The target is the YlxR domain-containing protein from Ureaplasma.

Target sequence: MAMKVNERTCVFSKEKYPKDHLVRFVIINGELIFSLNYHRGYYLMIQKNTNIQKVCQFLKKRFMIKNEEQVYRILEQLIQSLI

Starting nanobody, numbered sequentially along the chain: EVQLVESGGGLVQPGGSLRLSCAASGRIDNEVSMAWYRQAPGKGRELVAGIEDFGDTVYADSVKGRFTISRDNAKNTLYLQMNSLRPEDTAVYYCAAVKIRVRRLGGSSPYLTEYWGQGTLVTVSS

A model of the two together, with the target as the first chain:
């Protein structure tokens, strides 16, 4: 029985979701890259009411990322895809 | 669906240069990024270079200063300029694109889908 084998924890909320409901990213040389197929990944749950400003600030602090502006623009695209 | 076709691979001597191309066909709406990956025989696939929608780039440490990723939006084509090639650059090079999709289940949420080309072989040898 493969119960919970496909769940991952959202790095921001700390709640668990099915993996295919989450957005995956990796950290490479201080840059956050949204990718499905590289290294150890981290996961985010994005919903229509997600505060992307707070999420981006959290990611910058948690991962010490250099590309905050680029990450913010992608988070905006993710929210816009829901409208 | 997006189709990606790589070209420009071949045999080249150490210190030489090659330019890889990746032609994208189909609709490229909601694209987040494109990238080049490579896979040497018996090894895993690794990121070489990536380019985001607004032009920001990332490079693996092993290729910084030698490789340049670029994109021609008018031709819908991704490029990798490879200079100062070394034998350890020998690999099959793959083009990939990442798009946003929306999942209906359990409320609307976005997710990412990756599209891959079939690869082009680069051999760096005397």

All structures and changes in binding described here are computed, and none has been confirmed by measurement.

## Round 1

Is I100Y+P110N likely to make the binder stickier toward the target?

Prediction: No, likely less sticky. In the binder's CDR3 loop, I100 rests against target Q77 and L78, and P110 against target I46, L78 and L82. The variant cannot be placed reliably. A bulky ring and a polar amide may suit this largely nonpolar patch poorly. The starting design remains the current lead.

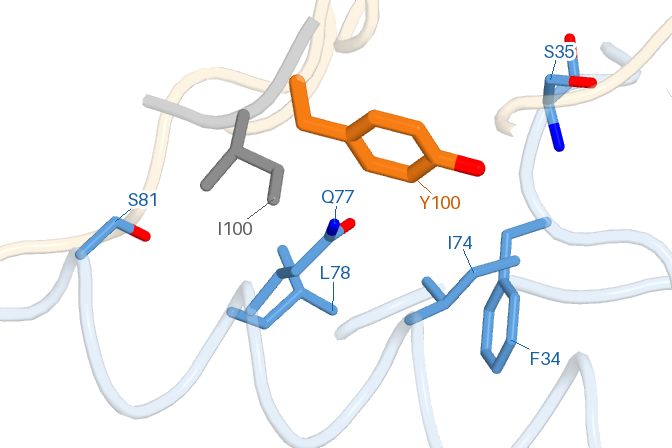
I100Y near target Q77 and L78, with the old side chain gray, the new one orange and target residues blue. In every panel, a dashed line is a polar contact in that particular model; some don't hold up in repeat predictions, and the text doesn't count them.

## Round 2

Does F54E+E114S weaken or strengthen the binder's grip?

Prediction: It weakens it. Binder F54, in CDR2, lies against target R73, while E114, in CDR3, meets target L36. Glutamate could in principle pair with arginine, but no dependable complex emerges. Lost packing at either position may be responsible.

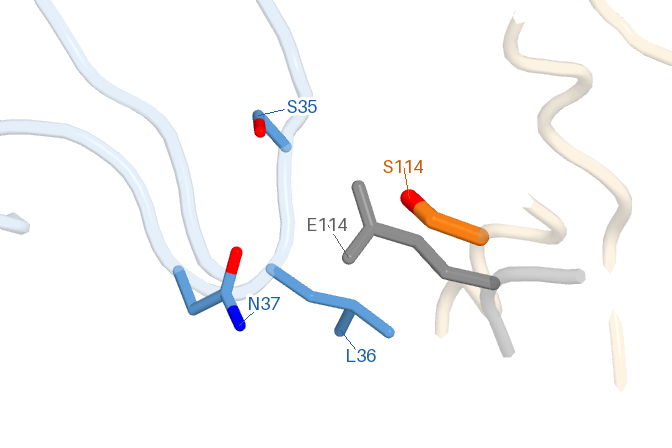
E114S beside target S35, L36 and N37.

## Round 3

Does V102L+E114D leave binding unchanged?

Prediction: No, binding goes down. In CDR3, V102 contacts target S81 and L82, and E114 contacts target L36. Both substitutions keep the chemistry but alter the reach, so fit may matter, although the new contacts are uncertain.

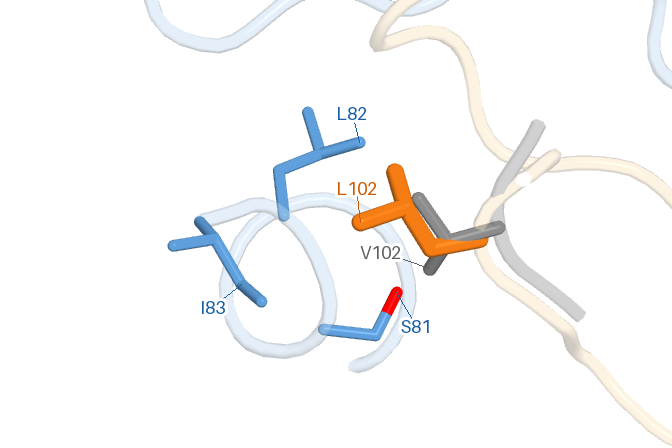
V102L beside target S81, L82 and I83.

## Round 4

With D56E+L112I, would you call the result a stronger or weaker binder?

Prediction: Weaker. D56 in CDR2 touches target Q70, and L112 in CDR3 nestles among target V23, F34 and L36. The variant has no trustworthy placement. Isoleucine branches closer to the backbone and may fit less well, or the longer acid may be at fault.

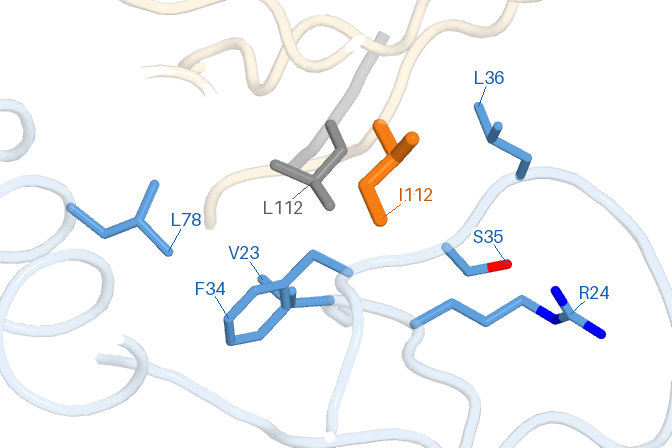
L112I among target V23, F34 and L36.

## Round 5

Would the T57R+S109W variant bind more weakly or more strongly than the current lead?

Prediction: More weakly, most likely. T57 in CDR2 only grazes target E31, and S109 in CDR3 brushes target H21, M45, I46 and L82. There may be too little room for much larger side chains, but their positions remain unresolved.

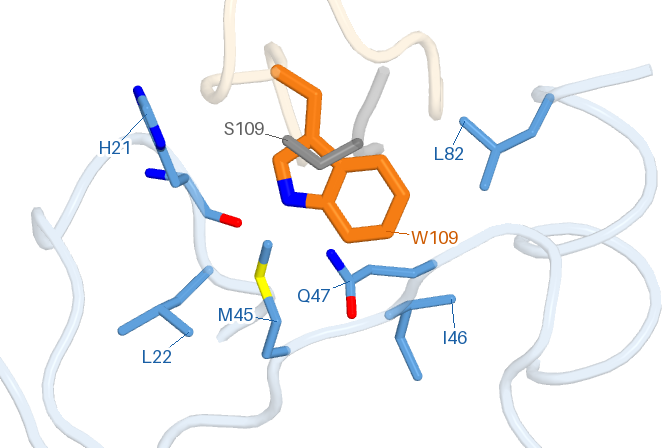
S109W near target H21, M45 and I46, with the variant overlaid on the earlier design's pose.

## Round 6

Is I100S+L112Y likely to make the binder stickier?

Prediction: No, likely less sticky. Serine offers little to replace binder I100 against target Q77 and L78, while tyrosine may crowd the space L112 fills beside target V23, F34 and L36. Without a reliable model of the variant, both remain inferences.

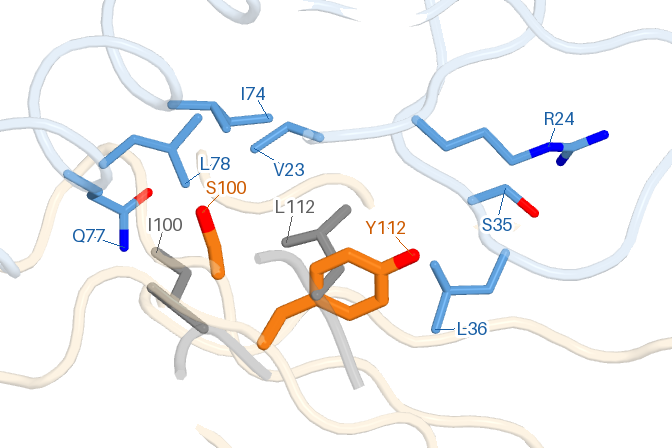
L112Y and I100S near target V23, L36, Q77 and L78, with the variant overlaid on the earlier design's pose.

## Round 7

Does I100L+R103I weaken or strengthen the grip?

Prediction: It weakens it. R103 in CDR3 forms a salt bridge with target D20, hydrogen bonds to its backbone and leans on target H21. Isoleucine cannot supply those polar links, and leucine at 100 may fit target Q77 and L78 differently. The new arrangement is uncertain, and the starting design is still the current lead.

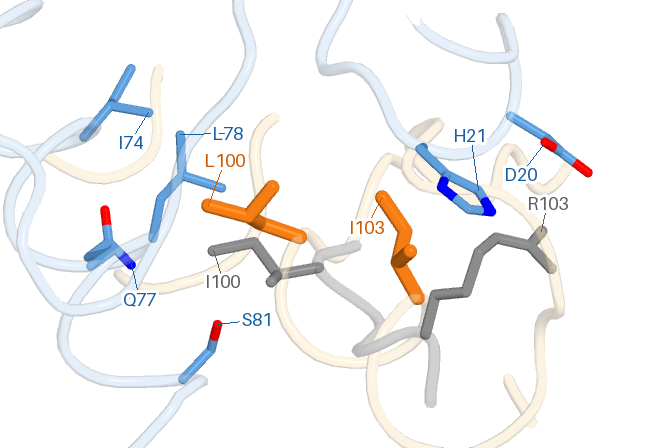
I100L and R103I near target D20, H21, Q77 and L78, with the variant overlaid on the earlier design's pose.

## Round 8

Does V32L+V58Y leave binding unchanged?

Prediction: No, binding goes up sharply. In CDR1, V32 contacts only target I74, whereas L32 also reaches target F34. In CDR2, Y58 keeps valine's contact with target I33 but not with target E31.

Elsewhere, binder Y37 meets target Y38, and hydrogen bonds form from binder E52 to target Q70 and from the binder's E31 backbone to target Q77. Fuller nonpolar packing may settle the whole interface, though neither substitution can be credited alone. This variant becomes the current lead.

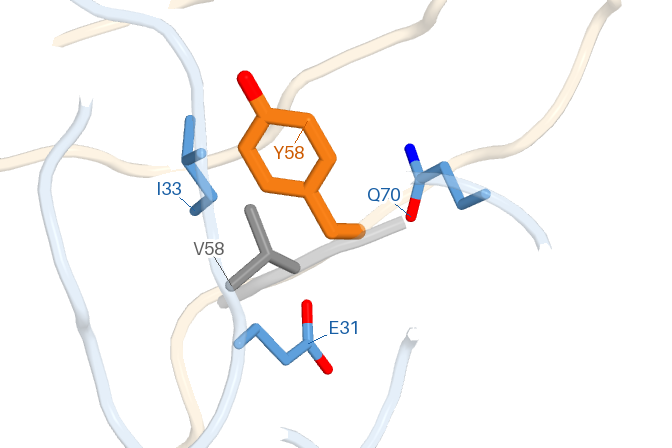
V58Y beside target E31, I33 and Q70.

## Round 9

With E52T+V102Y, would the binder be stronger or weaker?

Prediction: Weaker. In CDR2, E52 hydrogen bonds to target Q70 and lies against Q70 and I74, whereas T52 only skims I74. Binder Y102 retains the contacts with target S81 and L82 and adds a hydrogen bond to S81. However, binder P110 loses target V23 and binder Y111 loses target D20, so the larger ring may be displacing CDR3.

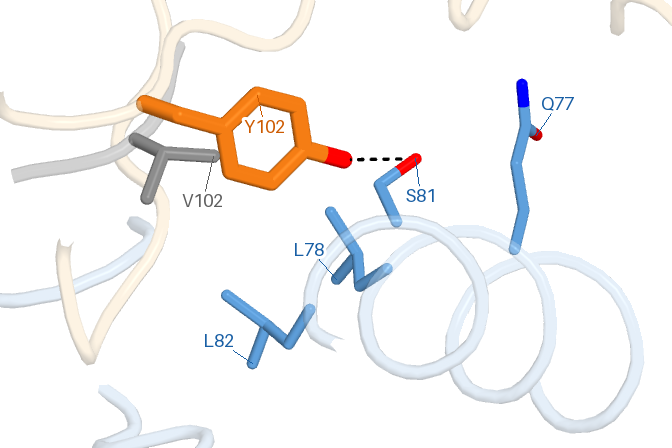
V102Y beside target S81 and L82.

## Round 10

Would L32F+R103Q bind more weakly or more strongly than the current lead?

Prediction: Far more weakly, most likely. Phenylalanine may overfill the space binder L32 occupies against target F34 and I74, and neutral glutamine cannot keep the salt bridge from binder R103 to target D20. No convincing complex is available to check either idea.

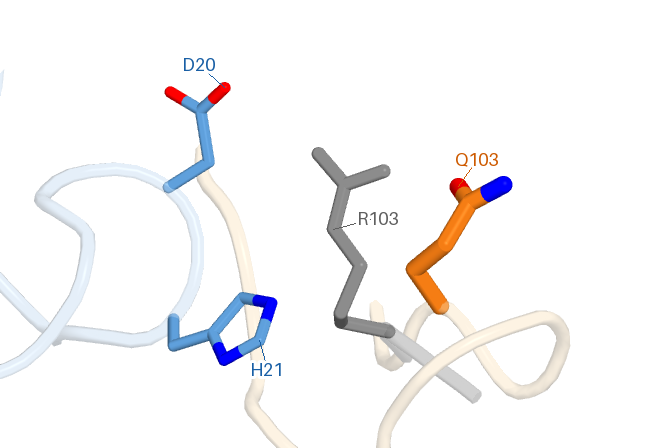
R103Q beside target D20 and H21.

## Round 11

Is V102Q+E114S likely to make the binder stickier?

Prediction: No, likely much less sticky. Binder V102 sits against target S81 and L82, while E114 touches target L36 and now hydrogen bonds to target N37. Glutamine may be too polar and serine too short for these roles, though the variant's placement is unclear.

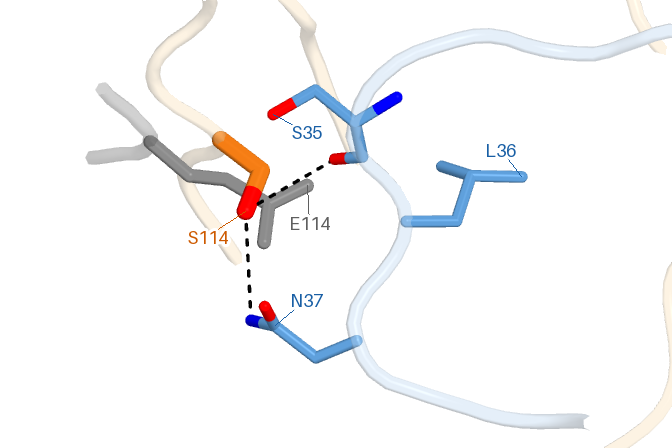
E114S beside target S35, L36 and N37.

## Round 12

Does E52T+D53S weaken or strengthen the grip?

Prediction: It strengthens it. Binder T52 again gives up the hydrogen bond to target Q70 and only brushes I74. Next to it in CDR2, S53 hydrogen bonds to target Q77, which D53 scarcely reaches. That bond or the removal of negative charge may help. Since E52T also appears in round 9, its partner seems to matter. Both substitutions enter the current lead.

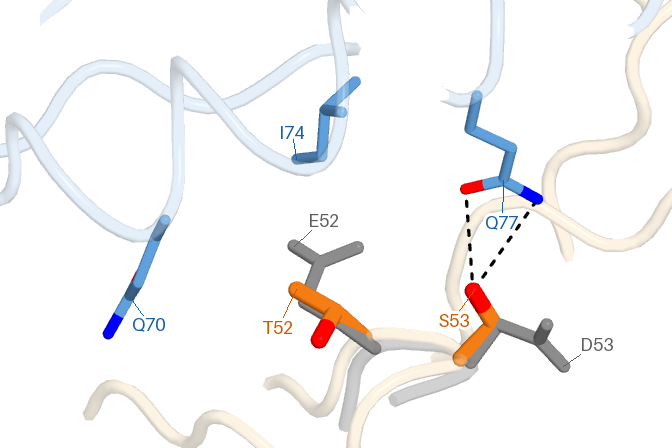
E52T and D53S near target Q70, I74 and Q77.

## Round 13

Does L32H+V102S leave binding unchanged?

Prediction: No, binding goes down sharply. Binder L32 contacts target F34 and I74, and V102 contacts target S81 and L82. The variant finds no reliable position, plausibly because polar replacements undermine two hydrophobic contacts at once.

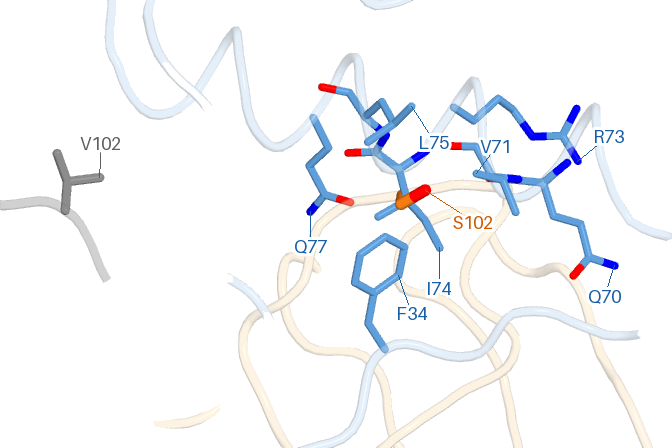
V102S with target F34, I74 and Q77 among the residues drawn, the variant overlaid on the earlier design's pose.

## Round 14

With L32F+T57L, would you expect a stronger or weaker binder?

Prediction: Much weaker. Binder L32 lies against target F34 and I74, and T57 grazes target Q70, but neither replacement holds a consistent contact. The binder's E31 backbone loses its bond to target Q77, while binder L112 gains target R24 and E114 bonds to the target's L36 backbone. This suggests a shifted binder, perhaps because the ring at 32 does not fit.

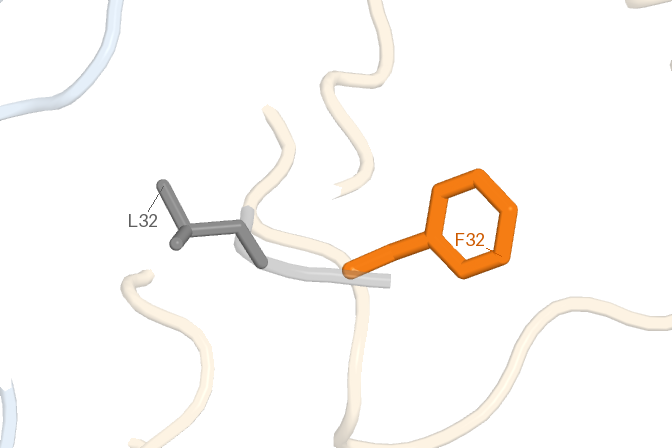
L32F with the old binder overlaid on the new pose and no target residue near enough to draw.

## Round 15

Would F54H+R103N bind more weakly or more strongly than the current lead?

Prediction: More strongly, most likely. Binder H54 stays against target R73 and turns phenylalanine's contact with target Q77 into a hydrogen bond. Binder R103 by now engages only target H21. N103 keeps that packing and hydrogen bond and adds bonds to the side chain and backbone of target D20.

Binder S109 also gains packing and a hydrogen bond with target H21. Compact polar groups appear to suit these sites, though their separate contributions are unknown. This variant becomes the current lead.

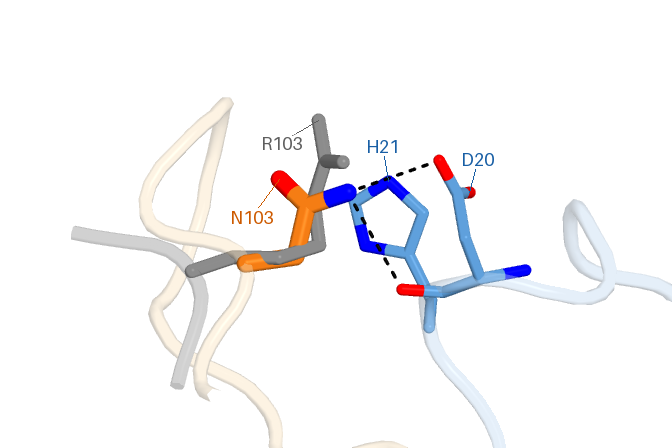
R103N beside target D20 and H21.

## Round 16

Is H54Y+N103R likely to make the binder stickier?

Prediction: No, likely less sticky. Binder Y54 touches target R73 and Q77 without histidine's hydrogen bond. R103 holds target H21 but loses the bonds to D20, and binder S109 lets go of H21. Undoing the polar network from round 15 probably explains the decline.

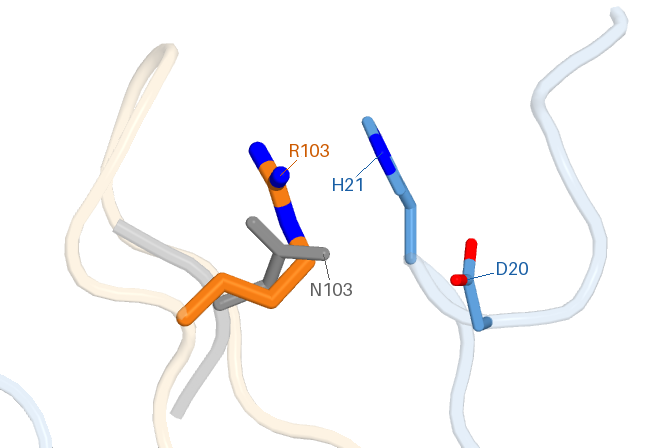
N103R beside target D20 and H21.

## Round 17

Does D56G+N103S weaken or strengthen the grip?

Prediction: It weakens it. Binder D56 rests on target Q70 and forms a salt bridge with target R73, whereas glycine merely skims Q70. Binder S103 keeps target H21 but seems too short to reach D20. Binder T52 gains contact with Q70, but hydrogen bonds from binder S109 to H21 and from the binder's L47 backbone to target Y38 disappear. The current lead stands.

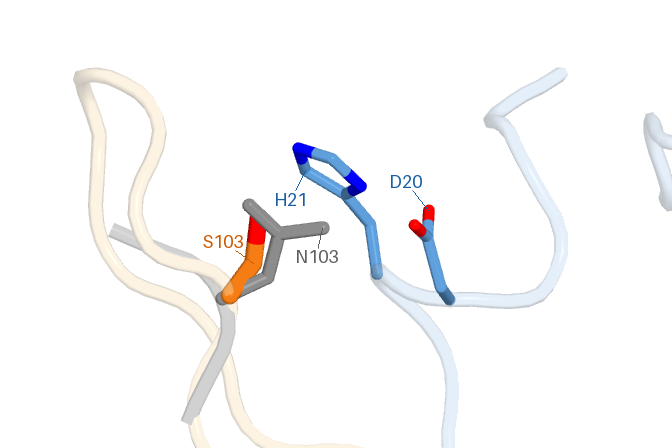
N103S beside target D20 and H21.

## What this target wants

The best design, from round 15, carries V32L+E52T+D53S+F54H+V58Y+R103N. Its interface is modelled confidently, and it is predicted to bind far better than the start.

Final sequence: EVQLVESGGGLVQPGGSLRLSCAASGRIDNELSMAWYRQAPGKGRELVAGITSHGDTYYADSVKGRFTISRDNAKNTLYLQMNSLRPEDTAVYYCAAVKIRVNRLGGSSPYLTEYWGQGTLVTVSS

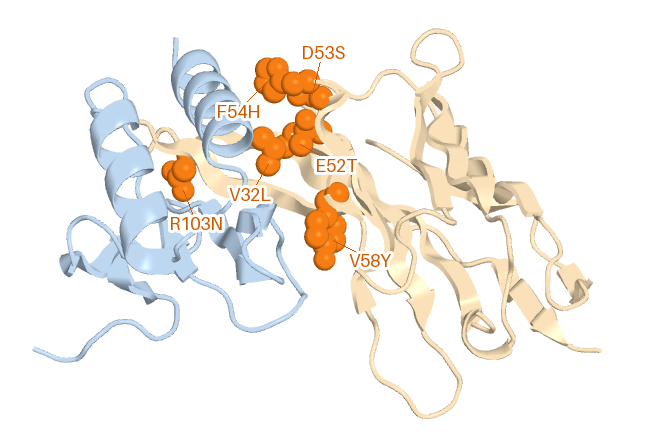
The final complex, with the target pale blue, the binder pale orange and side chains that differ from the start as orange spheres.

The predictions favor moderately sized nonpolar side chains on the target's hydrophobic surface: binder L32 on F34 and I74, I100 on L78, V102 on L82, P110 among V23, I46, L78 and L82, and L112 on V23 and L36. Binder Y58 covers target I33, E114 meets target L36, and framework residues Y37 and L47 hold target Y38.

At polar sites, they favor partners of the appropriate reach: binder S53 and H54 for target Q77, D56 for target R73, and N103 for target D20 and H21, with binder S109 also bonding to H21.

They disfavor variants with aromatic rings at binder positions 32, 100, 102, 109 or 112, polar replacements at the nonpolar contacts, or a shortened side chain at 114. Because every substitution is tested in a pair, these preferences for individual positions remain inferences.